Reshaping a nanobody against a phage head-tail joining protein

Target, the head-tail joining protein of an unclassified Caudoviricetes phage: MISIWLNRYRTGKLVRNYVKIHHLPRIGEELLMTDQRYRITDIVHEAVDDVGTWNTHIVVTDLGRPEW

Starting binder, a 126-residue nanobody: QVQLVESGGGPVEAGGSLRLSCAASGRTSSILVMAWFRQAPGKEREFLSVLLWDTGSASIADSVKGRFTMSRDPAKITVYLQMNGLKPEDTAVYYCAASSELQDEDDGIELGNADWGQGTQVTVSS

Backbone model:
């Protein structure tokens, strides 16, 4: 499990959720979380200090609800 | 469920300092973030600070930036709120929260399914 910032836009505003996920996904993959589909468009690794602490940001596009 | 016990509140003179503590127990492996809020009489609950448990990184609300800092002791599963330069308007009940969900928007911070402490009273006299 890894902790990441999930970044998405909702009505033009940036919304960030801090969540745990099983694996770091790749750009172009889809996340299905609860009842919502997302496409991964960017992955950003941010160094937050000089001693090896990092934040991972995953940027997504909202694809809507699953059709099933 | 996470049980939270706050301590360190009390009366203090304006310009003074206090350090609040919040110790977590129970299902502490579910903790993703810990946070401090406060509520003054007749006002809505105000976000003060949130700490990401995995990294120890903390964010402070603009209204108290420069005066308040948040930190943790991972061995004791405890967070602290150091409050300096206290003013009468800081008088409130201070609450600790723990959550497995954090949403950050331009409009504020939301904790999903948070466990809350009982609160500790801080009273700043002039």
């Amino acid at each position: 499990m890894i902790s990441i910032w999930l970044n998405r836009y909702r009505t033009g505003k940036l919304v960030r959720n801090y969540v745990k996920i099983h694996h770091l996904p790749r750009i172009g993959e889809e996340l299905l979380m609860t009842d919502q589909r997302y496409r991964i468009t960017d992955i950003v690794h941010e160094a937050v200090d000089d001693v090896g602490t990092w934040n991972t940001h995953i940027v997504v596009t909202d694809l809507g609800r699953p059709e099933w | 469920q996470v049980q939270l016990v706050e301590s360190g509140g009390g009366p203090v003179e304006a310009g003074g300092s206090l350090r609040l503590s919040c110790a977590a127990s129970g299902r502490t492996s579910s903790i993703l973030v810990m946070a401090w809020f406060r509520q003054a009489p007749g006002k809505e609950r105000e976000f003060l600070s949130v700490l990401l448990w995995d990294t120890g990184s903390a964010s402070i609300a603009d209204s108290v930036k420069g005066r308040f800092t948040m930190s943790r002791d991972p061995a004791k599963i405890t967070v602290y709120l150091q409050m300096n330069g206290l003013k009468p308007e800081d008088t409130a009940v201070y609450y600790c929260a723990a959550s497995s969900e954090l949403q950050d928007e331009d409009d504020g911070i939301e904790l999903g399914n948070a466990d809350w402490g009982q609160g500790t009273q801080v009273t700043v006299s002039s």

The site is mostly strand, centered on target residues K13 to K20, with S3, W5, R8 and T53 also contributing. All three of the binder's CDR loops reach it, and CDR3 lies along the target strand, hydrogen-bonding backbone to backbone with R16 and Y18. Numbering runs sequentially along each chain and follows no antibody scheme. Every structure and every change in binding described here is computed, not measured.

1. L32I/V33T alters CDR1, where L32 rests against target Y18, V19 and K20, and V33 against Y18. Judged against the working design, still the starting sequence, the pair confers diminished predicted binding and is dropped. Neither new residue can be placed reliably. Branching near the backbone at 32 or added polarity at 33 may suit the Y18 surface poorly, but the two cannot be separated.

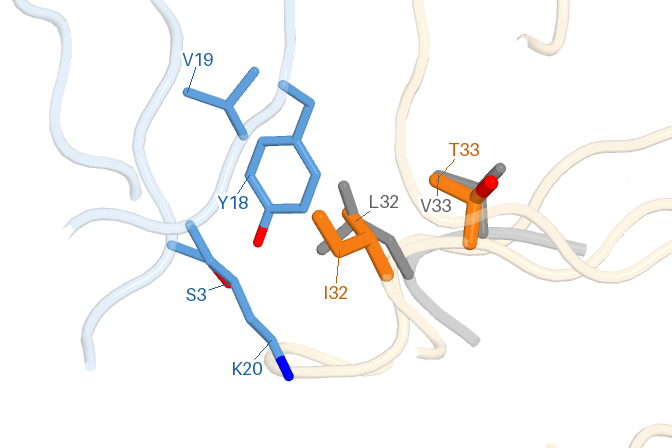
L32I/V33T near target S3, Y18, V19 and K20, with old side chains gray, new ones orange and target residues blue. Here and below, any dashes link polar atoms that lie close in one sampled model; the text follows the consensus of the predictions, so the two can differ.

2. E101N replaces a CDR3 glutamate that has no consistent contact with the target. The modeled complex suggests that the swap leaves binding about unchanged, so E101 stays. The asparagine's position is uncertain, leaving no contacts to interpret.

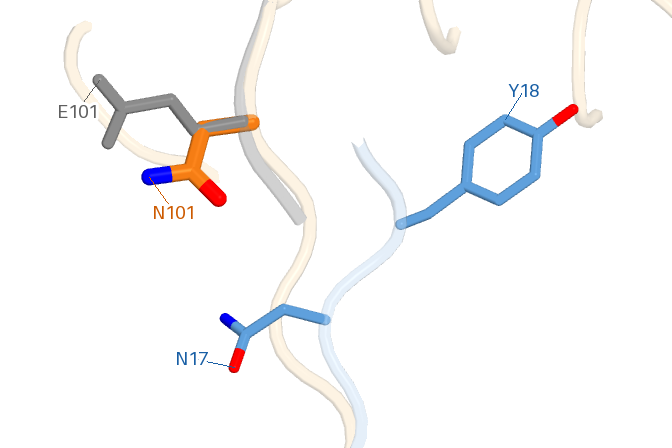
E101N with target N17 and Y18.

3. D104V changes a CDR3 aspartate that lies against target R16, forming a salt bridge and a backbone hydrogen bond with it. The swap yields a binder predicted to grip more firmly, and it becomes the working design. Valine keeps the backbone bond and the R16 packing, and also reaches target W5. Covering that indole with a nonpolar, strand-favoring residue is probably worth more than the salt bridge.

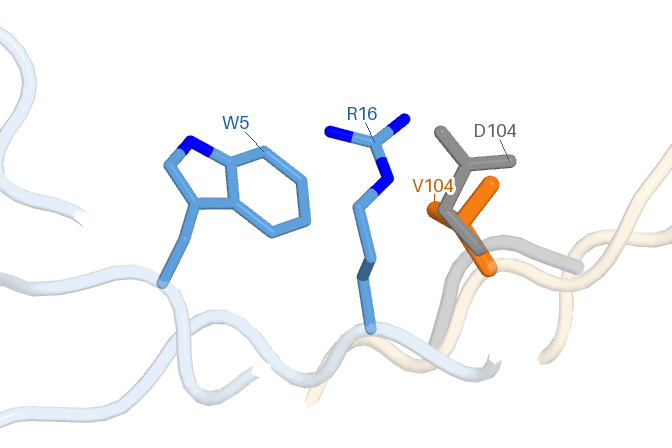
D104V with target W5 and R16.

4. E101N comes up again, now alongside V104, with the glutamate still lacking a steady partner. Against the working design, it confers essentially no change in predicted binding and is not kept. This time the asparagine hydrogen-bonds to target N17, a contact that brings no evident gain here.

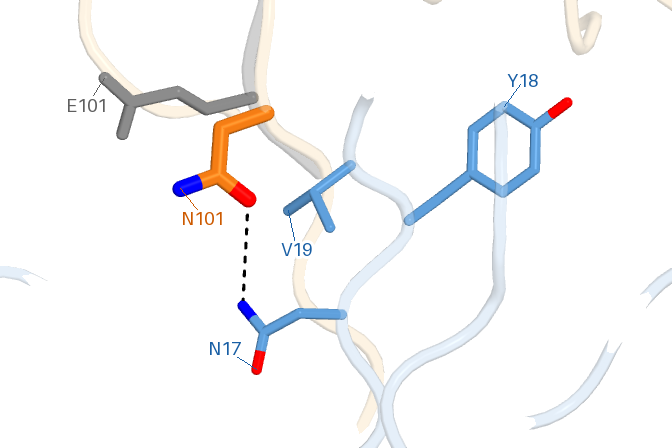
E101N with target N17, Y18 and V19.

5. S100F/Q103Y puts two aromatics into CDR3. S100 makes no lasting contact, while Q103 hydrogen-bonds to target R8 and N17 and lies against V15 and N17. Modeling suggests that the pair loosens binding, and it is discarded. Neither ring has a dependable placement. Tyrosine may be unable to reproduce the glutamine's hydrogen bonds, though the phenylalanine could also be responsible.

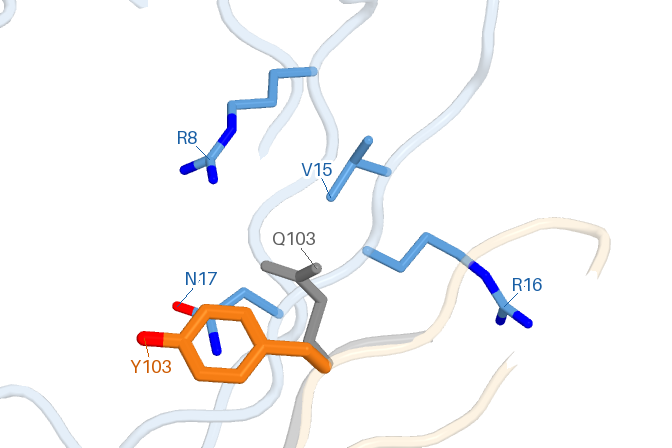
Q103Y with target R8, V15, R16 and N17.

6. L102V/Q103A shortens neighboring CDR3 side chains. L102 touches target W5 and Y18 and pairs with the Y18 backbone, and Q103 holds R8 and N17. The resulting binder is predicted to grip far less firmly, so the working design stands. The model cannot settle either residue. Trimming both plausibly strips nonpolar and polar support from the middle of the paired strand.

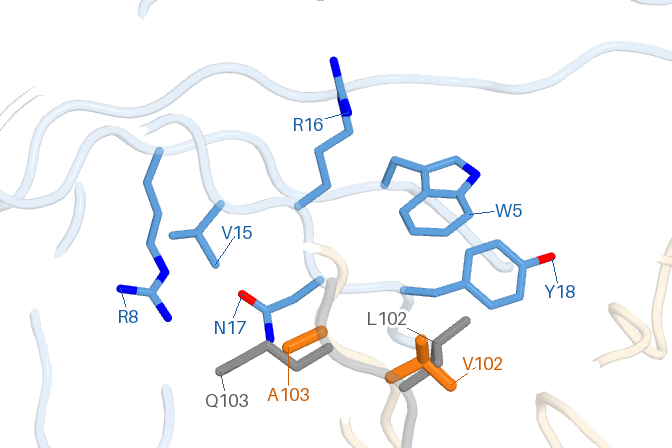
L102V/Q103A with target W5, R8, V15, R16, N17 and Y18.

7. L102E changes only the leucine that sits against target W5 and Y18. Relative to the working design, it confers greatly diminished predicted binding and is rejected. No trustworthy geometry emerges for the glutamate. A carboxylate would probably give up water beside these aromatic rings and get little in return.

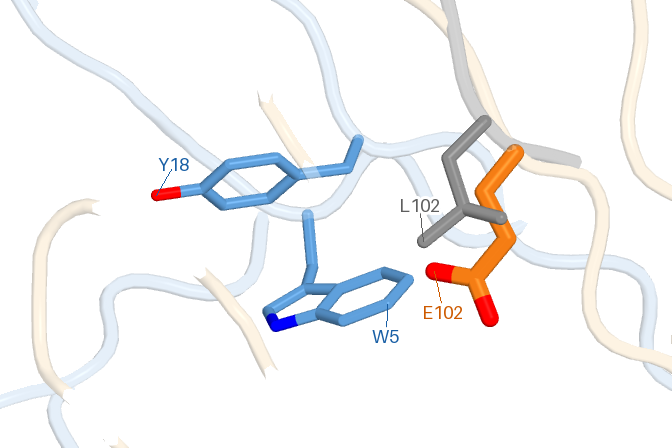
L102E with target W5 and Y18.

8. L32A/T55I combines a CDR1 swap, where L32 spans target Y18, V19 and K20, with a CDR2 swap, where T55 touches target T53. The modeled complex suggests tighter binding, and both are carried forward. A32 touches only Y18, while I55 meets target Y18 and N55. Elsewhere, binder E101 gains a hydrogen bond to target N17 and contact with V19, and L102 loses its packing on W5 and Y18. A smaller residue at 32 and a more hydrophobic one at 55 may let the loops reseat around Y18, but neither can be credited alone.

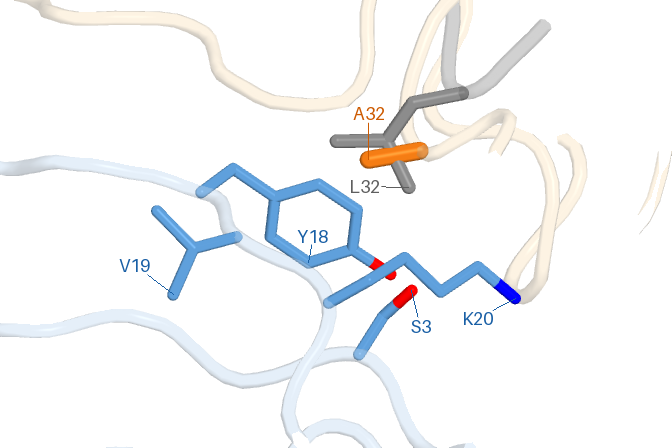
L32A with target S3, Y18, V19 and K20.

9. I55L moves the branch point of the CDR2 side chain resting on target Y18 and N55. It yields a binder expected to grip about as firmly as the working design, and I55 remains. Leucine reaches the same partners, so this position seems to accept either aliphatic shape.

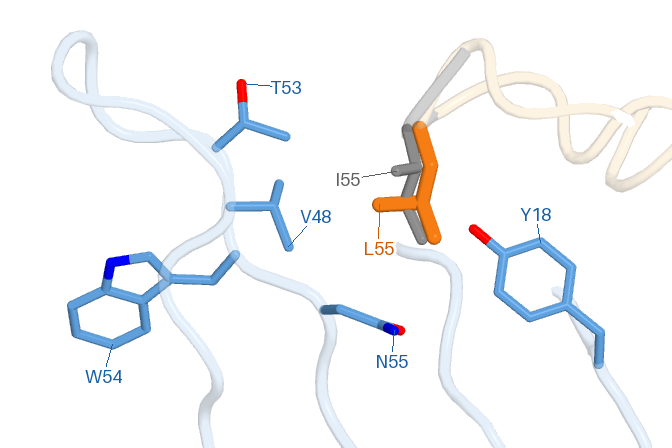
I55L with target Y18, V48, T53, W54 and N55.

10. L52R/L102W replaces L52 in CDR2, which leans on target W5 and Y18, and L102, which at this point contributes its backbone bond to Y18. Judged against the working design, the pair confers much weaker predicted binding and is set aside. Both placements are unresolved. A charge and a bulky ring may overcrowd the same aromatic patch, with each one's share unknown.

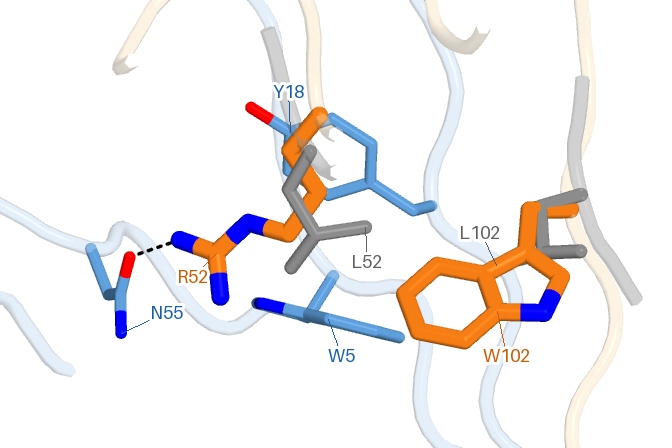
L52R/L102W with target W5, Y18 and N55.

11. E101N returns in a setting where the glutamate hydrogen-bonds to target N17 and touches V19. The model suggests that the swap tightens binding, and it joins the working design. Asparagine keeps those contacts, and binder L102 regains its packing on target Y18. With position 101 already engaged after L32A/T55I, a shorter, neutral side chain may fit better and cost less to desolvate. That would explain why the same swap made no difference in variants 2 and 4.

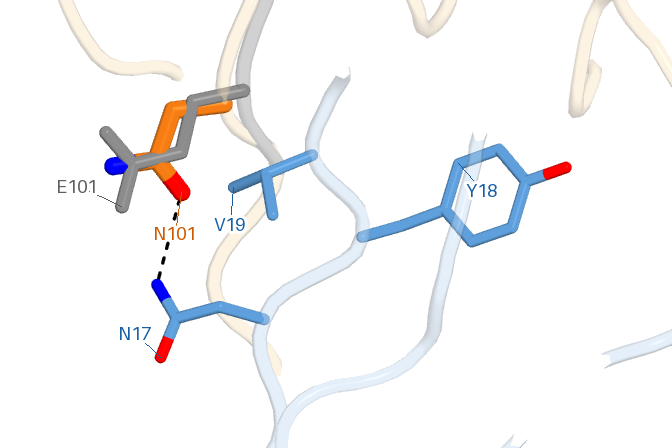
E101N with target N17, Y18 and V19.

12. N101Y/V104H exchanges N101, which meets target N17 and V19, and V104, which covers target W5 and bonds to the R16 backbone. This variant is predicted to grip far less firmly than the working design and goes no further. Y101 still hydrogen-bonds to N17 and packs against target N17, V19 and M33. H104 retains the backbone bond but loses W5. That loss, the bulk at 101, or both may outweigh the broader contact.

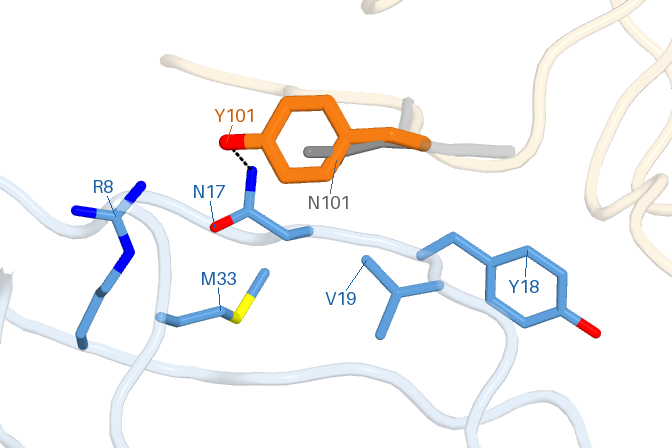
N101Y with target R8, N17, Y18, V19 and M33.

13. S30E/I31K adds opposite charges to CDR1, where S30 only grazes target K20 and I31 hydrogen-bonds to it through the backbone. Compared with the working design, the pair confers improved predicted binding and is adopted. The new residues relate to K20 just as the old ones did. Binder V33 recovers contact with target Y18, while binder D54 loses a bond to the S3 backbone and a salt bridge with K20. These contacts do not clearly explain the gain, though charged side chains may simply suit an exposed stretch of loop.

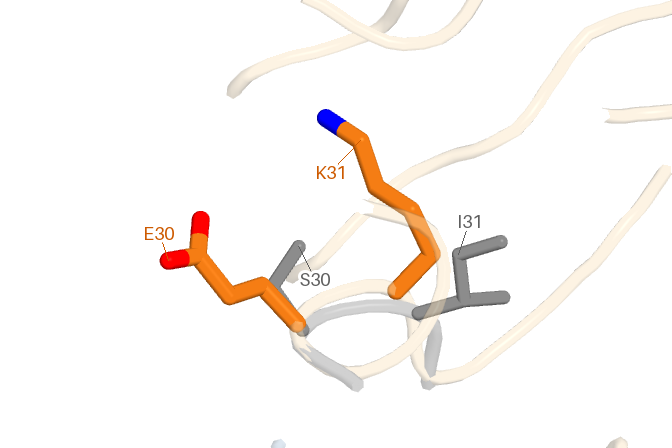
I31K/S30E, with no target residue close enough to be drawn.

14. S100Y enlarges a CDR3 serine that just brushes target Y18, V19 and K20. The modeled complex suggests looser binding, so S100 stays. Tyrosine makes no closer contact with them. Binder K31 loses its backbone bond to target K20, although D54 regains its salt bridge there. The ring may be displacing CDR1 while adding nothing to the interface.

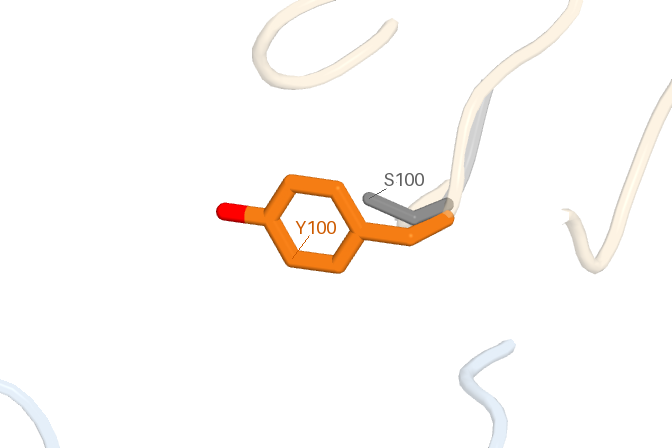
S100Y, with no target residue close enough to be drawn.

15. L52M/V104L varies L52, which touches target W5 and Y18, and V104, which touches W5 and pairs with the R16 backbone. It yields a binder predicted to hold about as firmly, and the working design is unchanged. All these contacts survive. Both positions appear to tolerate another nonpolar side chain, unless opposing effects cancel.

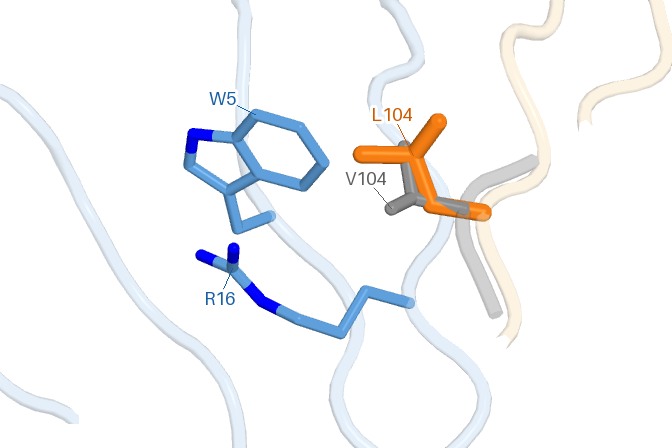
V104L with target W5 and R16.

16. L52P/D54E alters CDR2, where L52 lies on target W5 and Y18, and D54 touches and hydrogen-bonds to target S3. Against the working design, the pair confers diminished predicted binding and is not retained. Proline reaches Y18 but not W5, and glutamate touches S3 without the hydrogen bond. Either loss could account for the result, as could proline's constraint on the backbone.

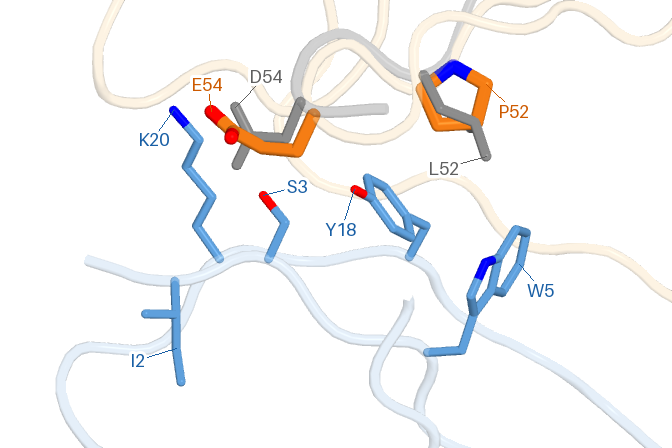
D54E/L52P with target I2, S3, W5, Y18 and K20.

17. L102N substitutes an amide for the leucine that packs against target Y18 and bonds to its backbone. Modeling suggests that this loosens binding sharply, and L102 is kept. The asparagine's location is uncertain. Since a neutral polar residue fares badly, as glutamate did, the likely problem is the loss of leucine's nonpolar shape rather than charge alone.

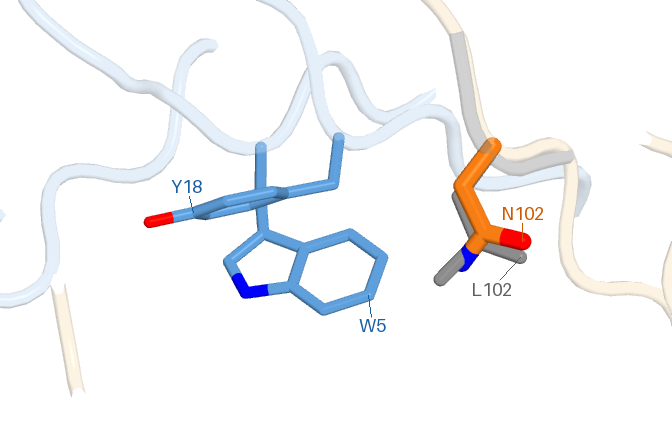
L102N with target W5 and Y18.

18. N101F replaces the asparagine that hydrogen-bonds to target N17 and touches V19. The swap yields a binder expected to grip less firmly, so N101 remains. Phenylalanine lies against both residues but cannot form the hydrogen bond. Tyrosine kept that bond in variant 12, which also lost ground, albeit with a second swap, so small size may matter here along with polarity.

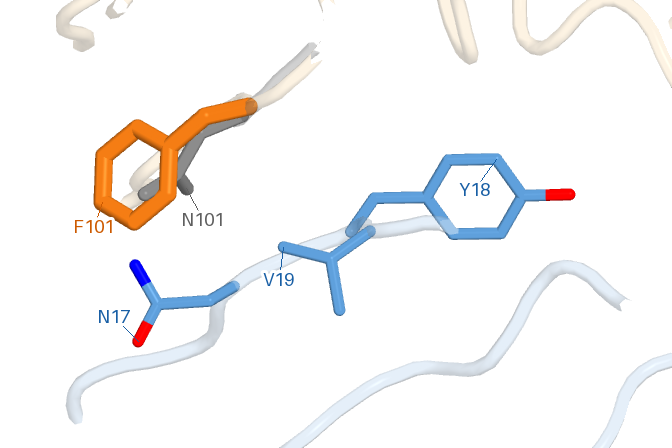
N101F with target N17, Y18 and V19.

19. S29N changes a CDR1 residue whose backbone hydrogen-bonds to target K20. Judged against the working design, it confers no appreciable change in predicted binding, and S29 stays. Asparagine preserves the bond, as expected for a contact that does not use the side chain.

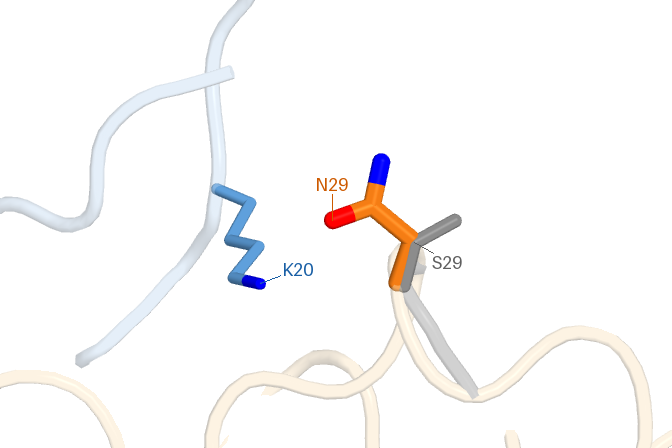
S29N with target K20.

The best design overall is the one reached in variant 13, carrying S30E/I31K/L32A/T55I/E101N/D104V. Its interface is modeled with confidence, and it is predicted to bind far better than the starting nanobody.

Final sequence: QVQLVESGGGPVEAGGSLRLSCAASGRTSEKAVMAWFRQAPGKEREFLSVLLWDIGSASIADSVKGRFTMSRDPAKITVYLQMNGLKPEDTAVYYCAASSNLQVEDDGIELGNADWGQGTQVTVSS

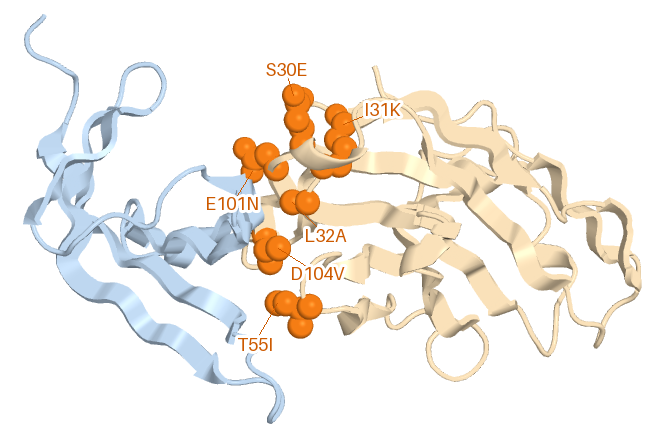
The final complex, with the target pale blue, the binder pale orange and side chains that differ from the start as orange spheres.

The predictions favor a binder that pairs CDR3 with the target backbone at R16 and Y18 and covers W5 and Y18 with medium-sized nonpolar side chains. Leucine at binder position 102 looks the least negotiable, since every variant replacing it falls steeply. Position 104 favors valine over aspartate, apparently to cover target W5, and seems to accept leucine. Binder position 52 suits leucine or probably methionine, and 55 suits isoleucine or leucine. In the final model, I55 meets target Y18, V48 and N55, while binder A32 and V33 complete the cover on Y18.

Around that core, the models favor well-matched polar groups: binder N101 for target N17, Q103 for R8 and N17, and D54 for S3, though the last two are only ever changed in pairs. Binder E105 rests on target V15. CDR1 holds target K20 through the backbone at 29 and 31, leaving some freedom in those side chains.

The predictions argue against polar or charged residues at binder position 102, aromatic rings at 100 or 101, and combinations that uncover target W5 or remove Q103. They also give little reason to protect the salt bridges to target R16 and K20, since each is lost in a variant whose predicted binding improves.